Tuning a nanobody against CutA

The starting design was a 124-residue nanobody with all three of its binding loops, the CDRs, resting on the divalent-cation tolerance protein CutA from Vibrionales. Every structure here was modeled, and every verdict on binding is a prediction drawn from those models, not a measurement.

Target sequence: MLKSAVCNRMKEELCIVLTTTDCQKTVQTIIEAALERELSACIQTLPIQSSYKWEGKLHQDSETLLIFKTQKVCYKKLEDLISSLHNYEVPEVIQLSISEGFSPYLTWLKESTRC

Starting nanobody: QVQLQESGGGLVQAGGSLRLSCTTSGFTTPINTLSWFRQAPGEEREFVGAIPVAVGETDYADSVKGRFTISRDNAKNTFYLQMNSLKTEDTAVYYCAKGGGPRNGRGTEFYAYWGQGTQVTVSS

Residues are numbered sequentially along each chain, not by an antibody scheme. In CDR1, Asn32 and Thr33 hydrogen-bonded to the target's stretch from Ser83 to Glu89. In CDR2, Ala54, Val55 and Glu57 met the target's helical residues Leu85, Thr29 and Lys25. In CDR3, Lys98 formed a salt bridge with target Glu89, Arg103 did the same with Asp61 and Glu63, and Pro102 and Phe110 leaned on target Trp54.

The first design put histidine in place of Asn104 in CDR3, and predicted affinity rose sharply. The asparagine had hydrogen-bonded to the backbone of target Asn87, whereas the histidine lay against target Tyr88. Contact between the rings may have been worth more than the lost bond. This became the working design.

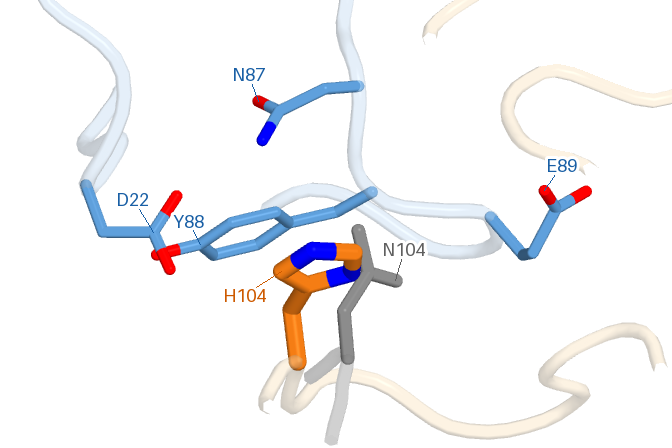
Histidine in place of Asn104 near target Asn87 and Tyr88, with the old side chain gray, the new one orange and target residues blue. The close-ups each come from a single predicted structure, whose polar contacts are dashed; the text counts only contacts that most of the models share.

Next came alanine in place of Pro52 in CDR2 and asparagine in place of His104. The pair was predicted to be advantageous and was carried forward. Asn104 regained its bond to target Asn87 and now reached Tyr88 too. Because this design differed from the start only by Ala52, the alanine accounted for the net gain. Like the proline, it only grazed target Asn87, so it may have worked indirectly, by letting the loops settle differently.

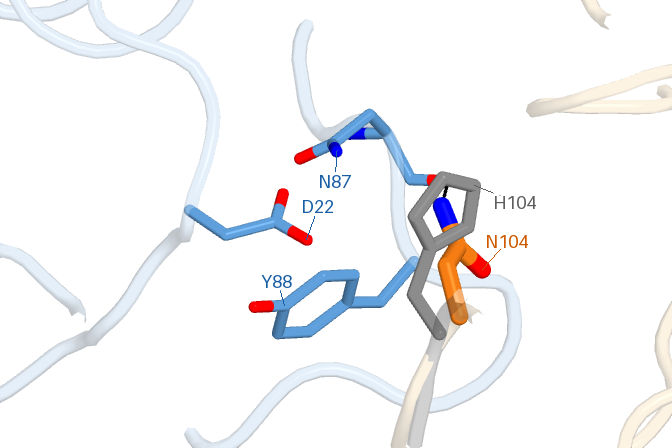
Asparagine in place of His104, with target Asp22, Asn87 and Tyr88.

With leucine in place of both Pro30 and Val55, and serine in place of Gly100, predicted affinity fell steeply. Val55 had rested against target Lys25 and Thr29, while the other two had hardly met the target. The new complex could not be modeled reliably, so no contacts explain the drop.

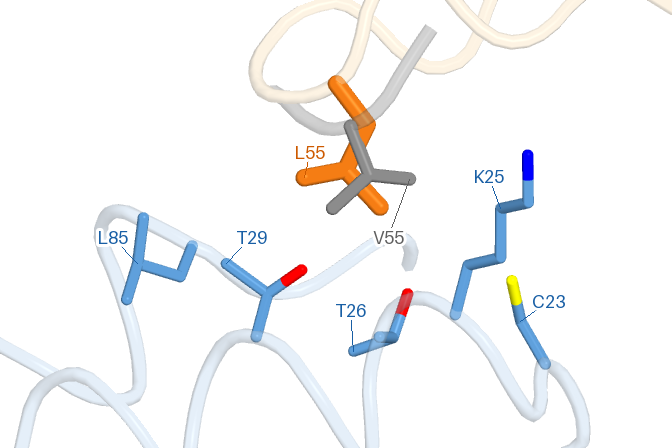
Leucine in place of Val55, with target Lys25, Thr26 and Thr29.

Isoleucine in place of Val55, tried alone, was predicted to be damaging. The larger side chain added contact with target Thr26, but the backbone hydrogen bond to Lys25 disappeared. The extra bulk may have nudged CDR2 out of position on the helix.

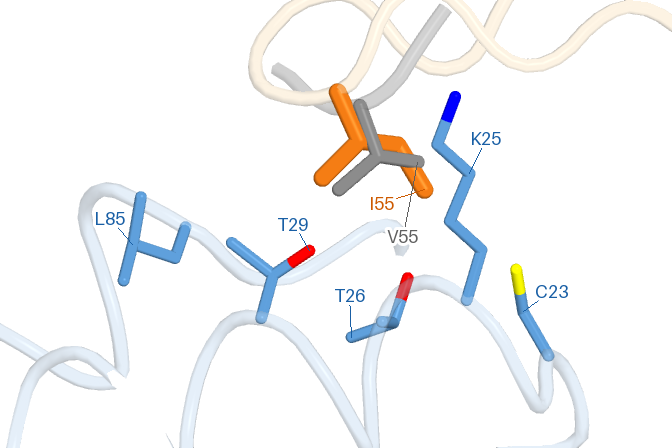
Isoleucine in place of Val55, with target Lys25, Thr26 and Thr29.

Lysine in place of Asn32, aspartate in place of Glu57 and phenylalanine in place of Pro102 were together predicted to be tolerated, with no clear gain. Lys32 bonded to the backbone of target Ser83 instead of His86 and Tyr88, Asp57 kept the glutamate's neighbors, and Phe102 added contact with target Tyr52. Gains and losses may have canceled, and the working design stayed as it was.

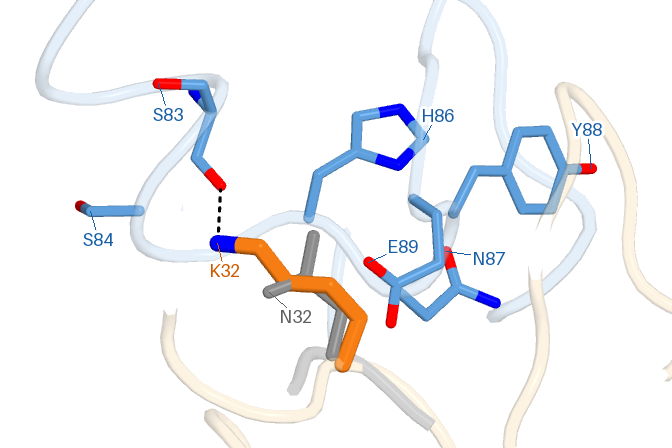
Lysine in place of Asn32, with target Ser83 and His86 through Glu89.

Another design combined lysine in place of Asn32 with proline in place of Gly99 and serine in place of Gly100. Predicted affinity rose, and all three changes entered the working design. Lys32 again reached the backbone of target Ser83, near a helix end where a positive charge is often welcome. Positions 99 and 100 still only skimmed the target, though replacing flexible glycines may have steadied CDR3. No single change can take the credit.

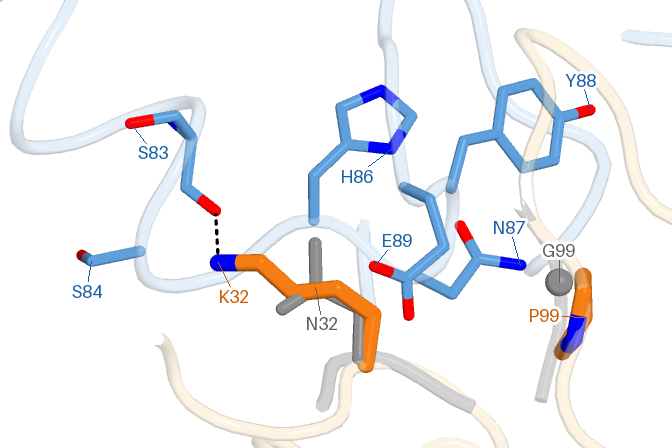
Lysine in place of Asn32 and proline in place of Gly99, with target Ser83 and His86 through Glu89.

Tryptophan in place of Val55, with tyrosine in place of both Arg103 and Phe110, was predicted to be severely damaging. Trp55 traded target Thr29 for Leu85, and Tyr103 lost the salt bridges to Asp61 and Glu63. New hydrogen bonds from Tyr110 to target Tyr52 and His59 did not compensate. Lost charge and added bulk were both plausible causes.

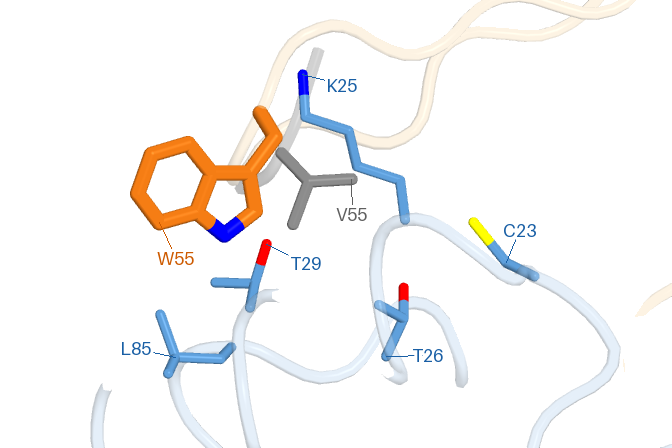
Tryptophan in place of Val55, with target Lys25, Thr29 and Leu85.

When serine stood in place of Lys32, predicted affinity fell. The serine hydrogen-bonded to the backbone of target Tyr88, but gave up the lysine's bond to Ser83 and its snug fit against Tyr88. A longer side chain seemed better able to span this loop.

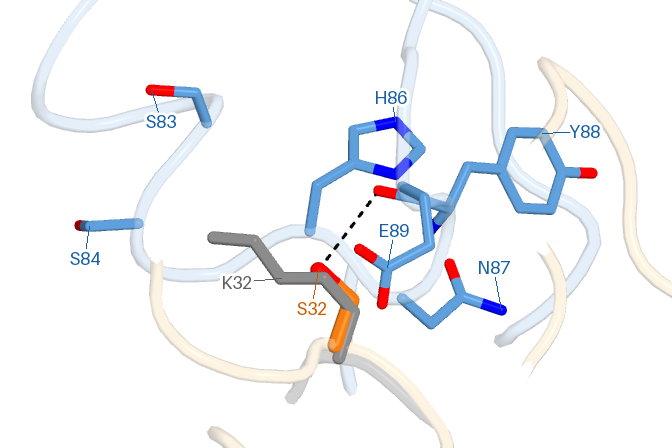
Serine in place of Lys32, with target Ser83, Asn87, Tyr88 and Glu89.

The next design had leucine in place of Ile31, alanine in place of Pro102 and valine in place of Arg103, and its predicted affinity fell. Position 31 remained peripheral. Ala102 lost the proline's contact with target Trp54, and the uncharged Val103 could not pair with Asp61 and Glu63. Either loss could have mattered.

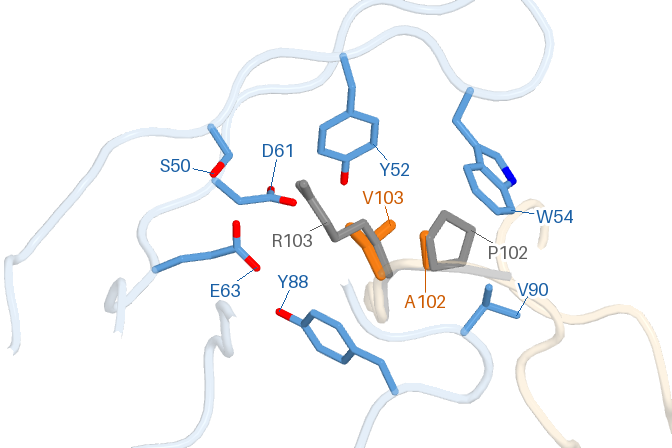
Valine in place of Arg103 and alanine in place of Pro102, with target Trp54, Asp61, Glu63 and Val90.

Serine in place of Asn104 was predicted to be damaging. Apparently too short, it kept neither the bond to target Asn87 nor the close contact with Tyr88. Taken with the earlier histidine, this suggested that reaching Tyr88 mattered here.

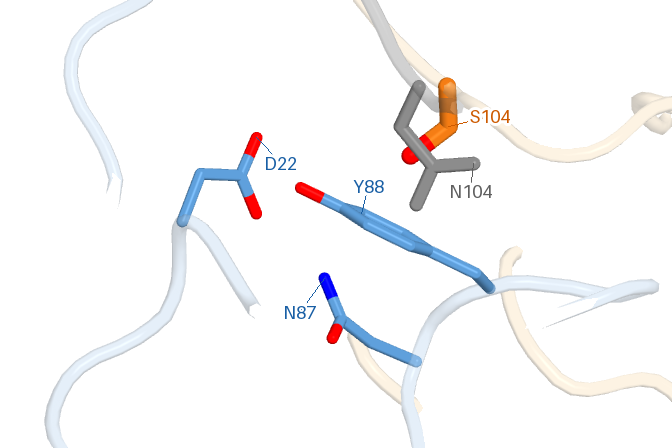
Serine in place of Asn104, with target Asp22, Asn87 and Tyr88.

With aspartate in place of Glu57 and arginine in place of Ser100, predicted affinity fell. Asp57 still met target Cys23 and Lys25, and Arg100 found no salt bridge. Elsewhere, the nanobody's Gly101 lost its backbone bond to target Val90, and Glu109 its salt bridge to target Lys57, hinting that CDR3 had been disturbed.

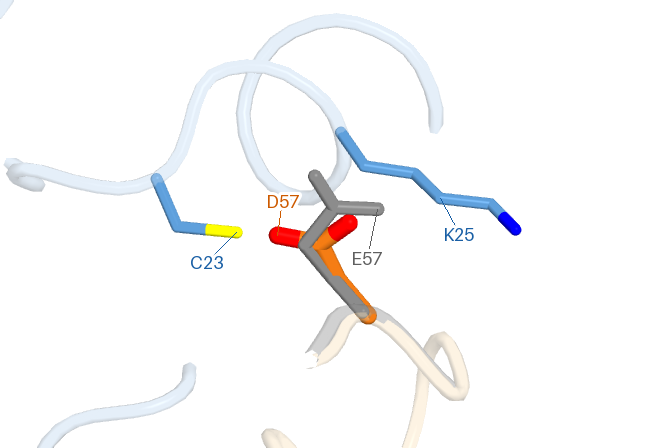
Aspartate in place of Glu57, with target Cys23 and Lys25.

Tyrosine in place of Ala54 was predicted to be damaging. The ring kept the alanine's contact with target Leu85 and added Thr29. The contacts do not explain the result, although space beside the helices may have been tight.

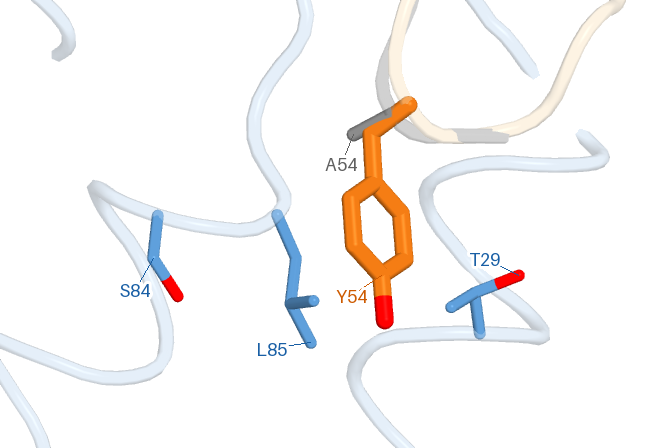
Tyrosine in place of Ala54, with target Thr29, Ser84 and Leu85.

Putting histidine in place of Thr33 made predicted affinity fall. The threonine's hydrogen bond to the backbone of target Asn87 vanished, and neighboring Lys32 also lost its contact with that residue. The bulkier ring probably could not match the geometry of a small hydroxyl-bearing side chain.

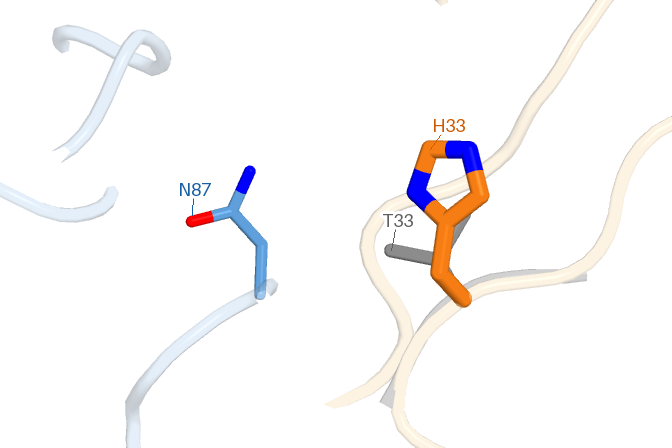
Histidine in place of Thr33, with target Asn87.

Valine in place of Ala52, together with serine in place of Asn104, was predicted to be damaging. Val52 sat more closely against target Asn87 than the alanine had, but Ser104 again fell short of firm contact with Asn87 and Tyr88. The serine had been unfavorable alone, and the valine did not rescue it.

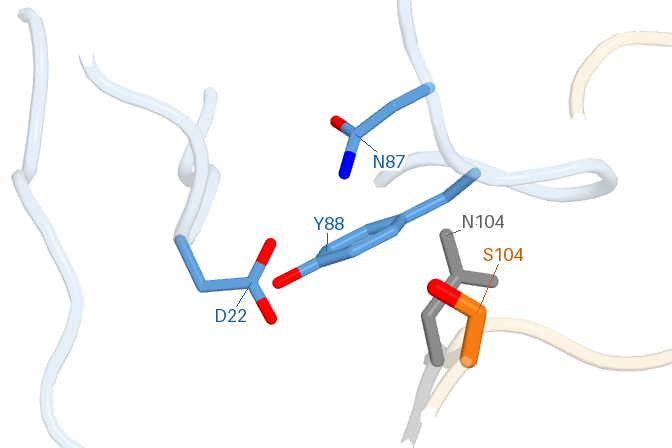
Serine in place of Asn104, beside target Asp22, Asn87 and Tyr88.

Leucine in place of Lys98 left predicted affinity about level, and the change was not kept. The salt bridge to target Glu89 disappeared, and the leucine made no lasting contact of its own. That charge pair apparently contributed little, as can happen when water competes for both partners.

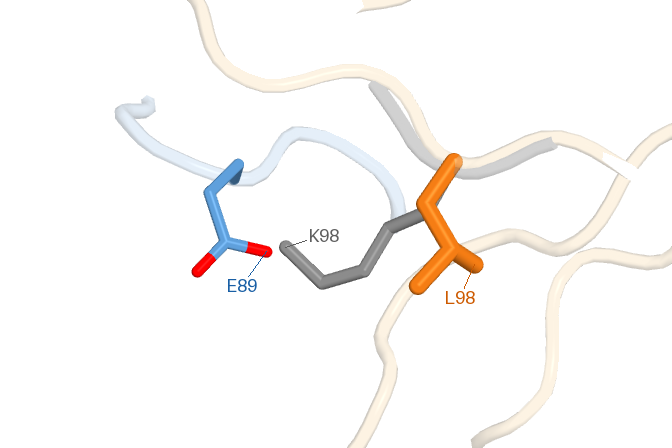
Leucine in place of Lys98, with target Glu89.

With glycine in place of Arg103, predicted affinity fell. The arginine had lain against target Tyr52 and Tyr88 while pairing with Asp61 and Glu63, and the glycine merely brushed Tyr88. This isolated the arginine's value, though it did not separate charge from shape.

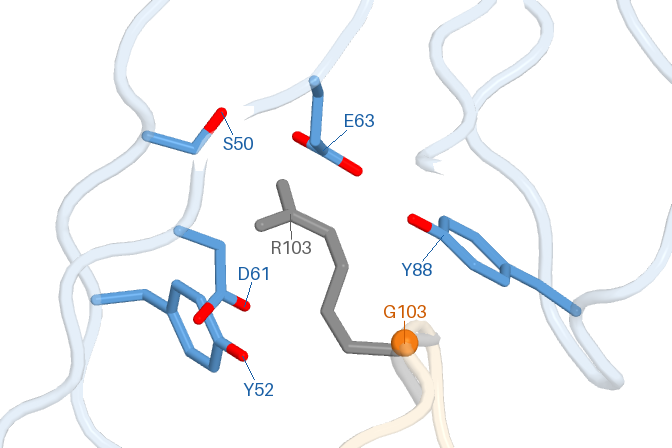
Glycine in place of Arg103, with target Tyr52, Asp61, Glu63 and Tyr88.

The best design overall carried lysine in place of Asn32, alanine in place of Pro52, proline in place of Gly99 and serine in place of Gly100. Its predicted affinity was far above that of the start, and its interface was modeled with confidence.

Final nanobody: QVQLQESGGGLVQAGGSLRLSCTTSGFTTPIKTLSWFRQAPGEEREFVGAIAVAVGETDYADSVKGRFTISRDNAKNTFYLQMNSLKTEDTAVYYCAKPSGPRNGRGTEFYAYWGQGTQVTVSS

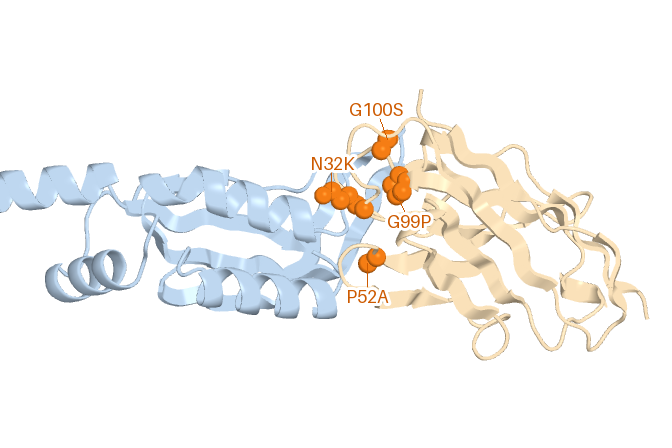
The whole final complex, with the target pale blue, the nanobody pale orange and side chains that differ from the start as orange spheres.

Against this face of CutA, the predictions favor a binder that grips the target's stretch from Ser83 to Val90, largely through its backbone. On the nanobody, that means long Lys32, small polar Thr33, the backbone bond from Gly101, and a residue at 104 that reaches target Tyr88, such as asparagine or histidine. They also favor Arg103 against the target's acidic Asp61 and Glu63, whereas the salt bridge from Lys98 appears dispensable. Pro102, Glu109 and Phe110 cover the patch around target Trp54, though none was tested alone.

Behind these contacts, the predictions favor alanine at 52 and, in company with Lys32, proline and serine at 99 and 100, possibly for loop shape. They argue against enlarging the compact Ala54 and Val55 beside the target's helices, putting histidine at 33, shrinking 32 or 104 to serine, or removing Arg103.